# An antibody Fv against a bacterial MbtH-like protein

The site on this bacterial MbtH-like domain-containing protein posed a problem of mixed chemistry. Aromatic and aliphatic side chains on its strands offered a surface to bury, while the neighbouring loops and helix carried acids, bases and backbone groups that would need partners if stripped of water.

Target sequence: MSWDHPDTHFHVVRNEEGQYSIWPDYKTVPAGWESTGFQGGRDECLAHIDTVWTDMRPLSLQRALAGA

Starting antibody: VH: QVQLPESGPRLVKPSETLSLTCSVSGESILKSGVDWTWIRQHPGKGLEWIGNIFHGRLIVYSPSLKTRLTISIDTSKNQFYLRLNSATAADTAVYYCAREGLEPLPSGRSVYVMDVWGQGTTVTVSS VL: DIVMTQSPLSLPVTPGEPASISCRSSQSLLNSKGLTLLDWYLQKPGQSPQLLIYLASNRFSGVPDRFSGSGSGTYFTLKISRVEAEDVGVYYCMQDLEAPLTFGQGTKVEIK

Here is the predicted structure of the unmutated complex.
């Protein structure tokens, strides 16, 4: 039941390793993470992450593999 | 209904790793709108937040513990974990796990609050 | 880090009388969405902490109406209109605006 579910808004956030998550829009974004500028409900943010996070390996690993 | 028993060794030797488990019963650890937190209480002192795991992947650590601290989750066992390396006497405390659930406001917005706490487990770091 | 300072640290009370606990934060807990991210907890003897008040003034489910919270910015108050024997324990304020989440030192309420 949609009216039985709590609702809140999130930022889509990203760390220096190119990993994504959601974070409540009313709290300070934690150190090591930055807002991507995308905001919305939970499902909207998760769907956005699915479209933008295509290589889930940490960026440091990706660079190491590319340099080998 | 929801219960959060903590478990792990009661005595840890200095320099060893303090490892604790929070077993979630009464709901799935993957339940939408909840997140998981570790808090400790030193003897004769107040409460200290250790860190949390948000949305199963965003982990926030207390800066004072960050270099020694790992929080992780195992959804198949419905558990989350605290691992604190290089233990010292200063890590002696009662350790609590807690749930952050969404609480609705009259505005229609919801906020996270620590609405369920475990019973706590005492860990002593001593030779 | 946001420092939370409680006063008093010890509060002997007589049952039936009012009690008041203050909490001060080192910076404003009012966010850009108009929310004041200050919570109050009670830890009764031998028990885990339990949530009393969230967002400065909202009573959590099951909390008696003799408990009330107020304040904004950097100064907050928890009041018990008529203290009962079951209200003894240590009261903590906590800020949930930014990590690390931080608690006040606690106020021990006990029957004198």

All structures here were predicted, and every change in binding came from a computational model's assessment of them, with nothing measured. Numbering runs sequentially along each chain, without an antibody numbering scheme. Antibody residues are marked VH or VL, and unmarked residues belong to the target.

## The heavy-chain loops and the aromatic patch

Step 1 put leucine in place of VH Ser32, glycine in place of VH Arg109 and isoleucine in place of VH Ser110, a combination predicted to be harmful. The original residues had made, respectively, a hydrogen bond to Arg42, a salt bridge to Asp25 and a backbone hydrogen bond with Asp7. The variant could not be placed reliably on the target, so the cause stayed open. The starting antibody remained the best design so far.

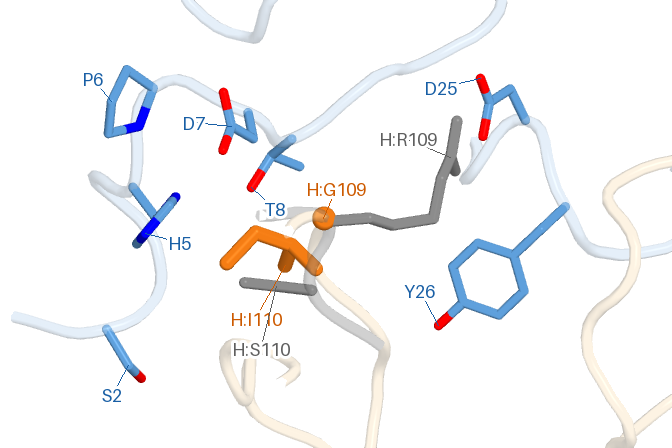
Isoleucine at VH 110 and glycine at VH 109 near Pro6, Asp7, Thr8 and Asp25, with old side chains gray, new ones orange and target residues blue. In every panel, a dashed line is a polar contact in that particular model; some don't hold up in repeat predictions, and the text doesn't count them.

Step 2 combined tyrosine in place of VH Phe54 with aspartate in place of both VH Tyr112 and VL Asn31. The prediction was strongly harmful. In CDR-H2, VH Phe54 had nestled among Phe10, Ile22, Trp23 and Pro24. VH Tyr112 had covered Phe10 and Pro24, and both it and VL Asn31 had hydrogen-bonded to Tyr26. Burying a hydroxyl or new charges here might be costly, but no dependable structure emerged to check this.

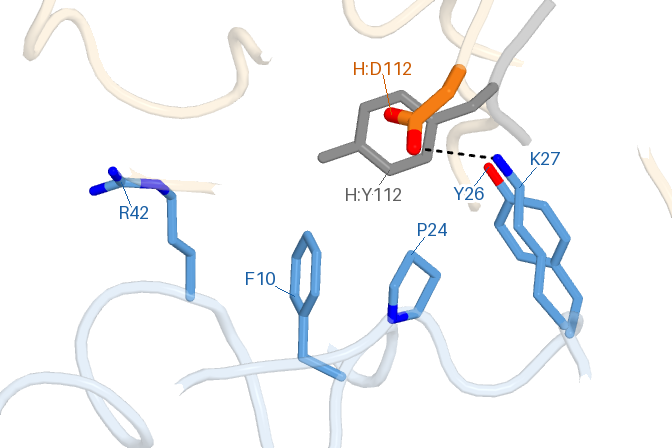
Aspartate in place of VH Tyr112, with Phe10, Pro24, Tyr26, Lys27 and Arg42.

In step 3, lysine in place of VH Gly33 was predicted to be harmless, with no gain. Glycine had only grazed Arg42, whereas lysine lay against it, bringing two positive charges together. VH His55 shifted its packing from Leu46 to Arg42, and VH Ser32 lost its hydrogen bond. Gains and losses may have cancelled; like the other neutral mutations, this one was not kept.

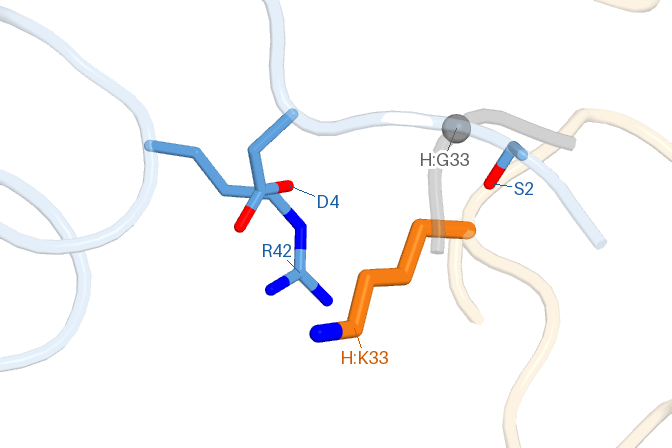
Lysine in place of VH Gly33, near Ser2, Asp4 and Arg42.

Step 4 introduced tyrosine in place of VH Phe54, methionine in place of VH Arg57 and tyrosine in place of VL Asp96. Together they were predicted to be harmful. VH Arg57 had bonded to the Tyr20 backbone and rested on Ser21 and Trp53, while VL Asp96 had paired with Lys27. Neither replacement carried the original charge, but the uncertain binding geometry left the three effects inseparable.

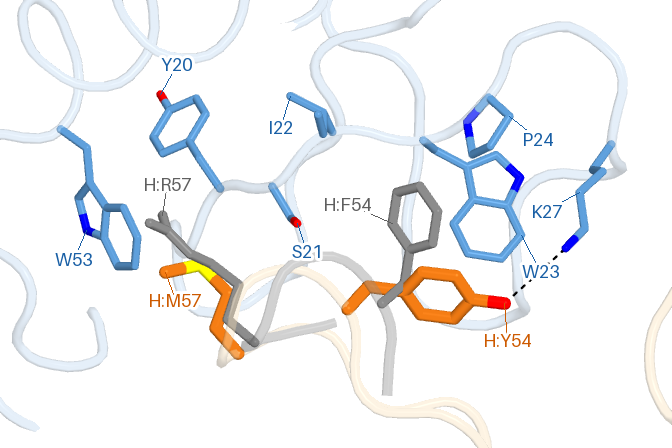
Tyrosine at VH 54 and methionine at VH 57, beside Tyr20 through Pro24 and Trp53.

Serine in place of VH Leu30, in step 5, came out as harmless in the prediction. Neither residue made lasting contact with the target, consistent with this CDR-H1 side chain lying outside the interface.

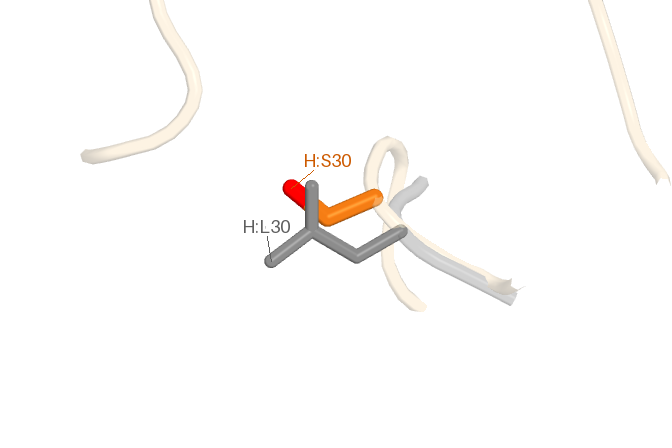
Serine in place of VH Leu30, with no target residue near enough to draw.

Step 6 tried valine in place of VH Tyr112, which was also predicted to be harmless. Valine gave up Pro24 but kept the Phe10 packing and the backbone hydrogen bond to Tyr26. Nearby, the backbones of VH Leu30 and VH Gly33 bonded to Arg42 instead of VH Ser32, VH Val34 took over from VH Phe54 against Phe10, and VH Val60 left Pro30. A smaller hydrophobic residue apparently sufficed, given some rearrangement.

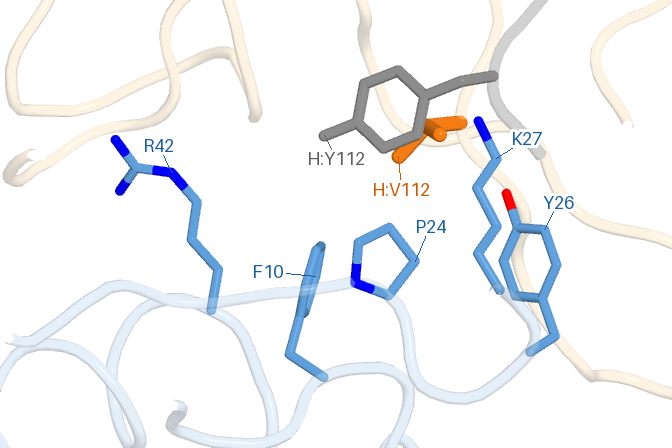
Valine in place of VH Tyr112, with Phe10, Pro24 and Tyr26.

## The helix and the Tyr26 loop

Step 7 put arginine in place of both VH Ser32 and VH His55, and serine in place of VL Asn31. The set was predicted to be harmless overall. VH Arg32 exchanged a hydrogen bond to Arg42 for a salt bridge to Asp43, though it sat near the like charge of Arg42. VH Arg55 only brushed the helix, losing histidine's packing on Ile22 and Leu46 and its bond to Arg42. VL Ser31 preserved the bond to the Tyr26 backbone. Opposing effects could have been hidden in the total.

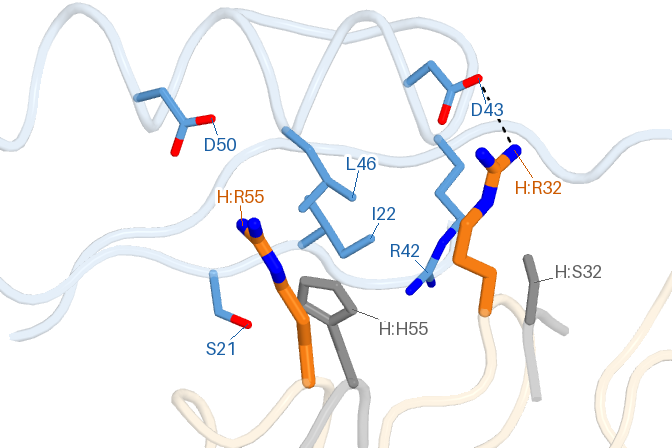
Arginines at VH 32 and VH 55, near Ile22, Arg42, Asp43 and Leu46.

For step 8, glycine in place of VH His55, the prediction was again harmless. All steady contact at that position disappeared, so the histidine's interactions with Ile22, Leu46 and Arg42 seemed to contribute little on balance.

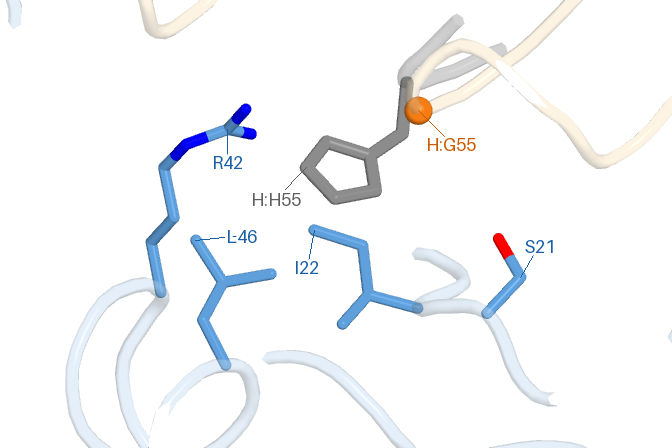
Glycine in place of VH His55, with Ser21, Ile22, Arg42 and Leu46.

Step 9 brought together valine in place of VH Phe54, glutamate in place of VH Tyr112 and aspartate in place of VL Glu98, and was predicted to be very harmful. Two rings that had covered Phe10 and Pro24 were removed, and the residue resting on Thr28 was shortened. No credible pose resulted. As in step 2, a change at VH 54 coincided with an acid at VH 112, suggesting that this patch needed nonpolar cover.

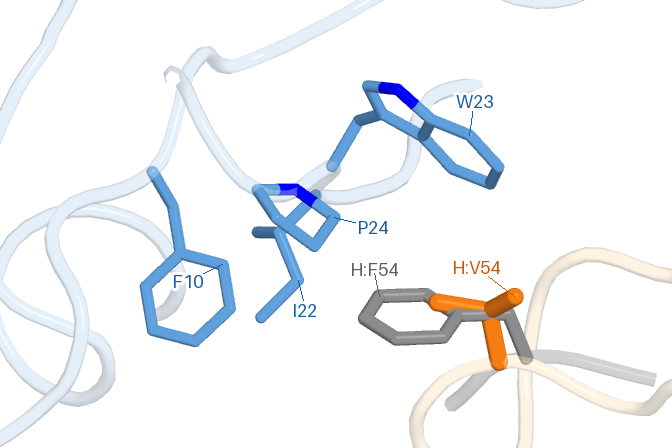
Valine in place of VH Phe54, facing Phe10, Ile22, Trp23 and Pro24.

Isoleucine in place of VH Val60, with alanine in place of both VH Ser110 and VL Leu97, made step 10 harmless by prediction. VH Ile60 kept Pro30 but lost Trp23. VH Ala110 retained the backbone bond with Asp7 and added packing on Pro6, while VL Ala97 lost the hydrogen bonds to Thr28. These exchanges may have balanced out.

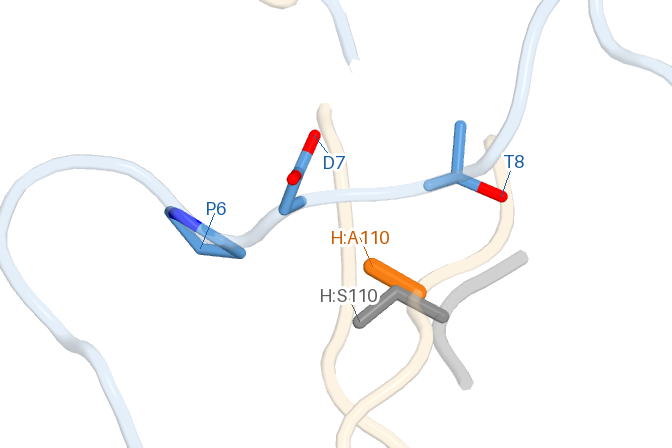
Alanine in place of VH Ser110, beside Pro6, Asp7 and Thr8.

Step 11, serine in place of VL Leu97, was predicted to be harmless too. Both residues bonded to Thr28 through their backbone, which probably explained the indifference to the side chain.

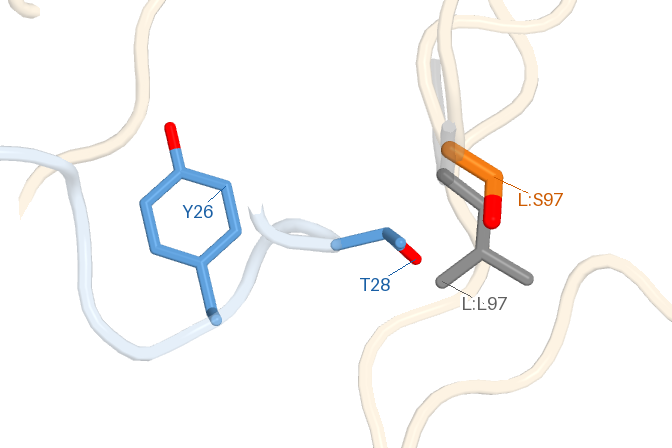
Serine in place of VL Leu97, near Tyr26 and Thr28.

## CDR-H1 and CDR-H2 along the strands and helix

Tryptophan in place of VH Ser32, in step 12, had a predicted effect that was neither helpful nor harmful. The indole traded serine's hydrogen bond for packing on Pro6, Phe10 and Arg42, and VH Glu100 gained a salt bridge to Lys27. The contacts did not explain why this brought no benefit.

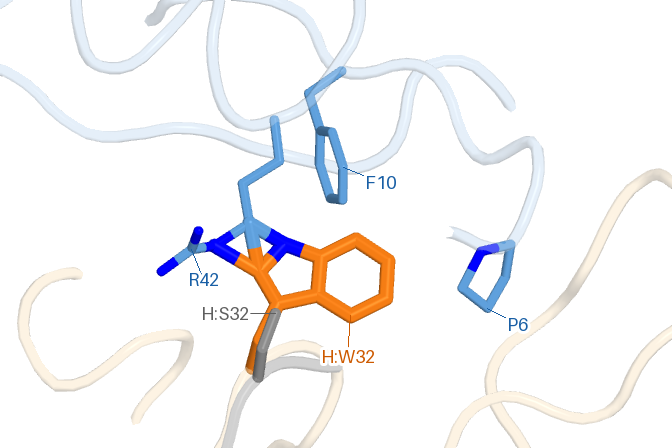
Tryptophan in place of VH Ser32, among Pro6, Phe10 and Arg42.

In step 13, asparagine in place of VH His55 was predicted to be harmless. The amide kept the Arg42 hydrogen bond and the Ile22 packing but no longer reached Leu46. As with glycine, the position appeared undemanding.

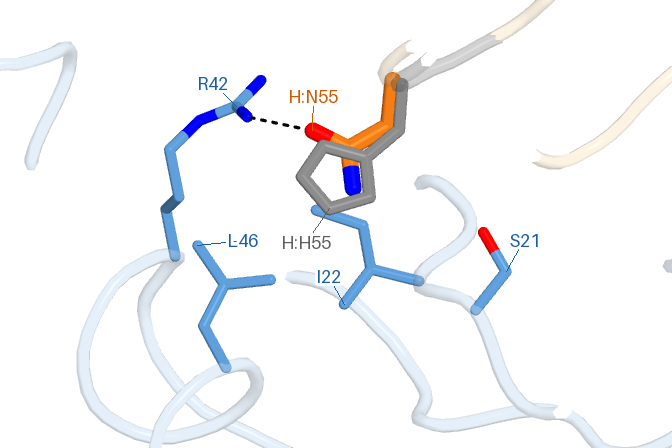
Asparagine in place of VH His55, with Ile22, Arg42 and Leu46.

Leucine in place of VH Ile59 followed in step 14, another mutation predicted to be harmless. Isoleucine had only skimmed Trp33 and leucine made no stable contact, so there was probably little to lose.

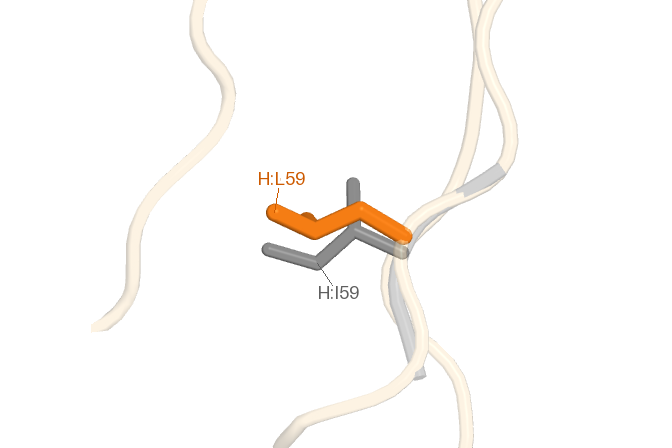
Leucine in place of VH Ile59, with no target residue within drawing range.

Step 15 used serine in place of VH Phe54, arginine in place of VH His55 and tyrosine in place of VL Leu37. The predicted result was harmful. These positions had touched the aromatic patch, the helix and Tyr26, and the variant had no well-defined pose. VH Arg55 had been tolerated within step 7, which cast more suspicion on the other two mutations.

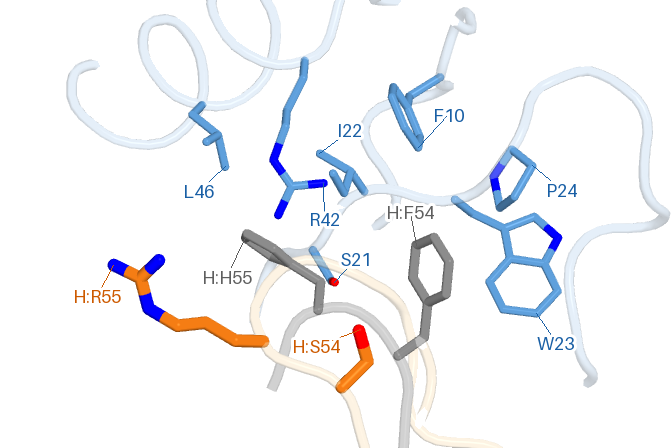
Serine at VH 54 and arginine at VH 55, laid onto the earlier design's pose near Phe10, Ile22, Trp23, Pro24, Arg42 and Leu46.

Step 16 tested arginine in place of VH Ser32 alone, and it was predicted to be helpful. Where serine had hydrogen-bonded to Arg42, the longer side chain lay along it and reached Asp43 to form a salt bridge. That pairing presumably outweighed the nearby like charge. This variant became the best design so far.

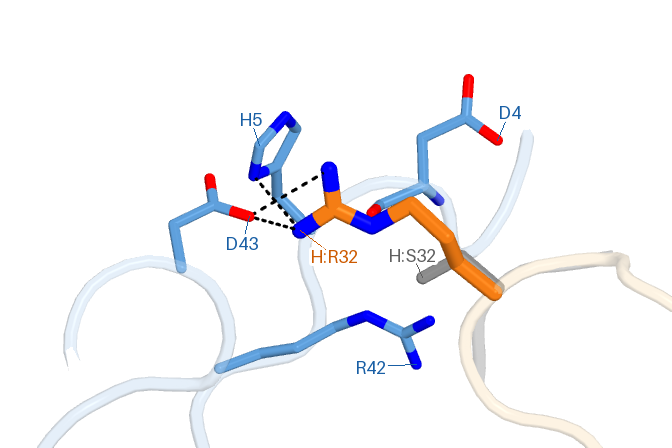
Arginine in place of VH Ser32, with Asp4, His5, Arg42 and Asp43.

## The light chain around Tyr26 and Lys27

On that background, step 17 put serine in place of VL Asn31, a mutation predicted to be helpful. Serine kept the hydrogen bond to the Tyr26 backbone and also packed against that residue, perhaps because its shorter side chain allowed a closer fit. VH Arg109 gained contact with His9, while VL Lys33 lost its salt bridge to Asp25. The mutation was carried forward. Both retained mutations had appeared in step 7, suggesting that VH Arg55 had masked their benefit there.

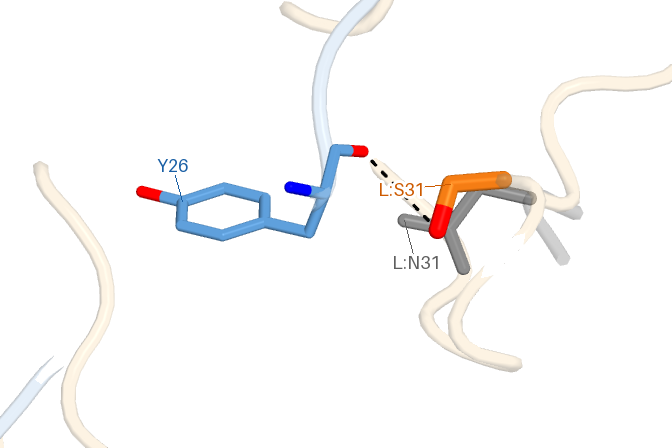
Serine in place of VL Asn31, next to Tyr26.

Step 18 added leucine in place of VH Gly56, glycine in place of VH Asp115 and tyrosine in place of VL Leu101. The trio was predicted to be helpful and was kept. Neither VH position held a steady target contact before or after. VL Tyr101 reached Lys27, which leucine had not, and an aromatic ring suits the long lysine side chain. Its share of the gain was not isolated, however, and the VH mutations could have affected loop shape.

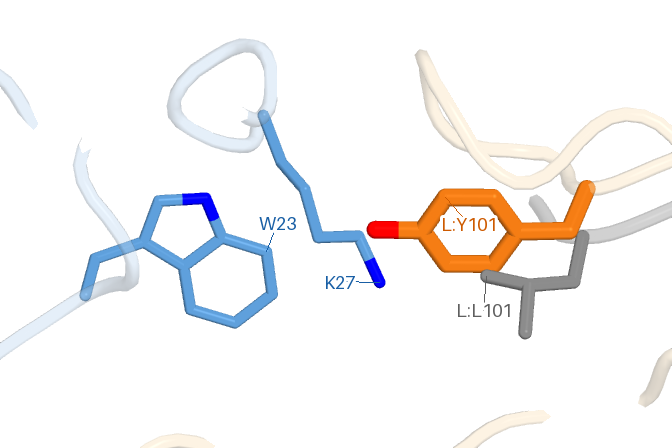
Tyrosine in place of VL Leu101, near Trp23 and Lys27.

## The interface as a whole

The best design overall carried VH Arg32, VH Leu56, VH Gly115, VL Ser31 and VL Tyr101. It was predicted to bind far better than the starting antibody, with moderate confidence in the modelled interface.

Final sequence: VH: QVQLPESGPRLVKPSETLSLTCSVSGESILKRGVDWTWIRQHPGKGLEWIGNIFHLRLIVYSPSLKTRLTISIDTSKNQFYLRLNSATAADTAVYYCAREGLEPLPSGRSVYVMGVWGQGTTVTVSS VL: DIVMTQSPLSLPVTPGEPASISCRSSQSLLSSKGLTLLDWYLQKPGQSPQLLIYLASNRFSGVPDRFSGSGSGTYFTLKISRVEAEDVGVYYCMQDLEAPYTFGQGTKVEIK

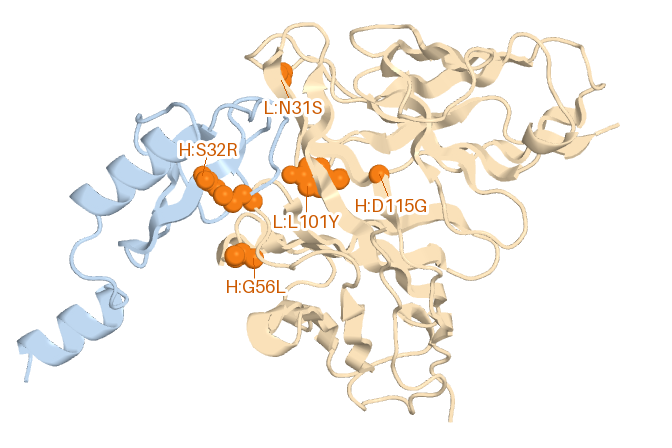
The whole final complex, with the target pale blue, the antibody pale orange and the side chains that differ from the start as orange spheres.

The predictions favored nonpolar cover for Phe10, Ile22, Trp23 and Pro24, centred on VH Phe54 and flanked by VH Leu58, VH Val60 and either tyrosine or valine at VH 112. Around that core, they favored an arginine at VH 32 reaching Asp43 and a small hydrogen-bonding residue at VL 31 against Tyr26. That tyrosine was also enclosed by VH Val111, VL Leu35 and VL Leu37. In the best design, Lys27 met an acid at VL 96 and a ring at VL 101, while the backbones at VH 110 and VL 97 bonded to Asp7 and Thr28.

Side chains at VH 30, VH 55, VH 59 and VL 97 had more latitude, and extra packing from VH 32 or VH 33 brought no predicted gain by itself. The predictions argued most against replacing VH Phe54, especially alongside an acid at VH 112, although those mutations were only ever tested in combination with others.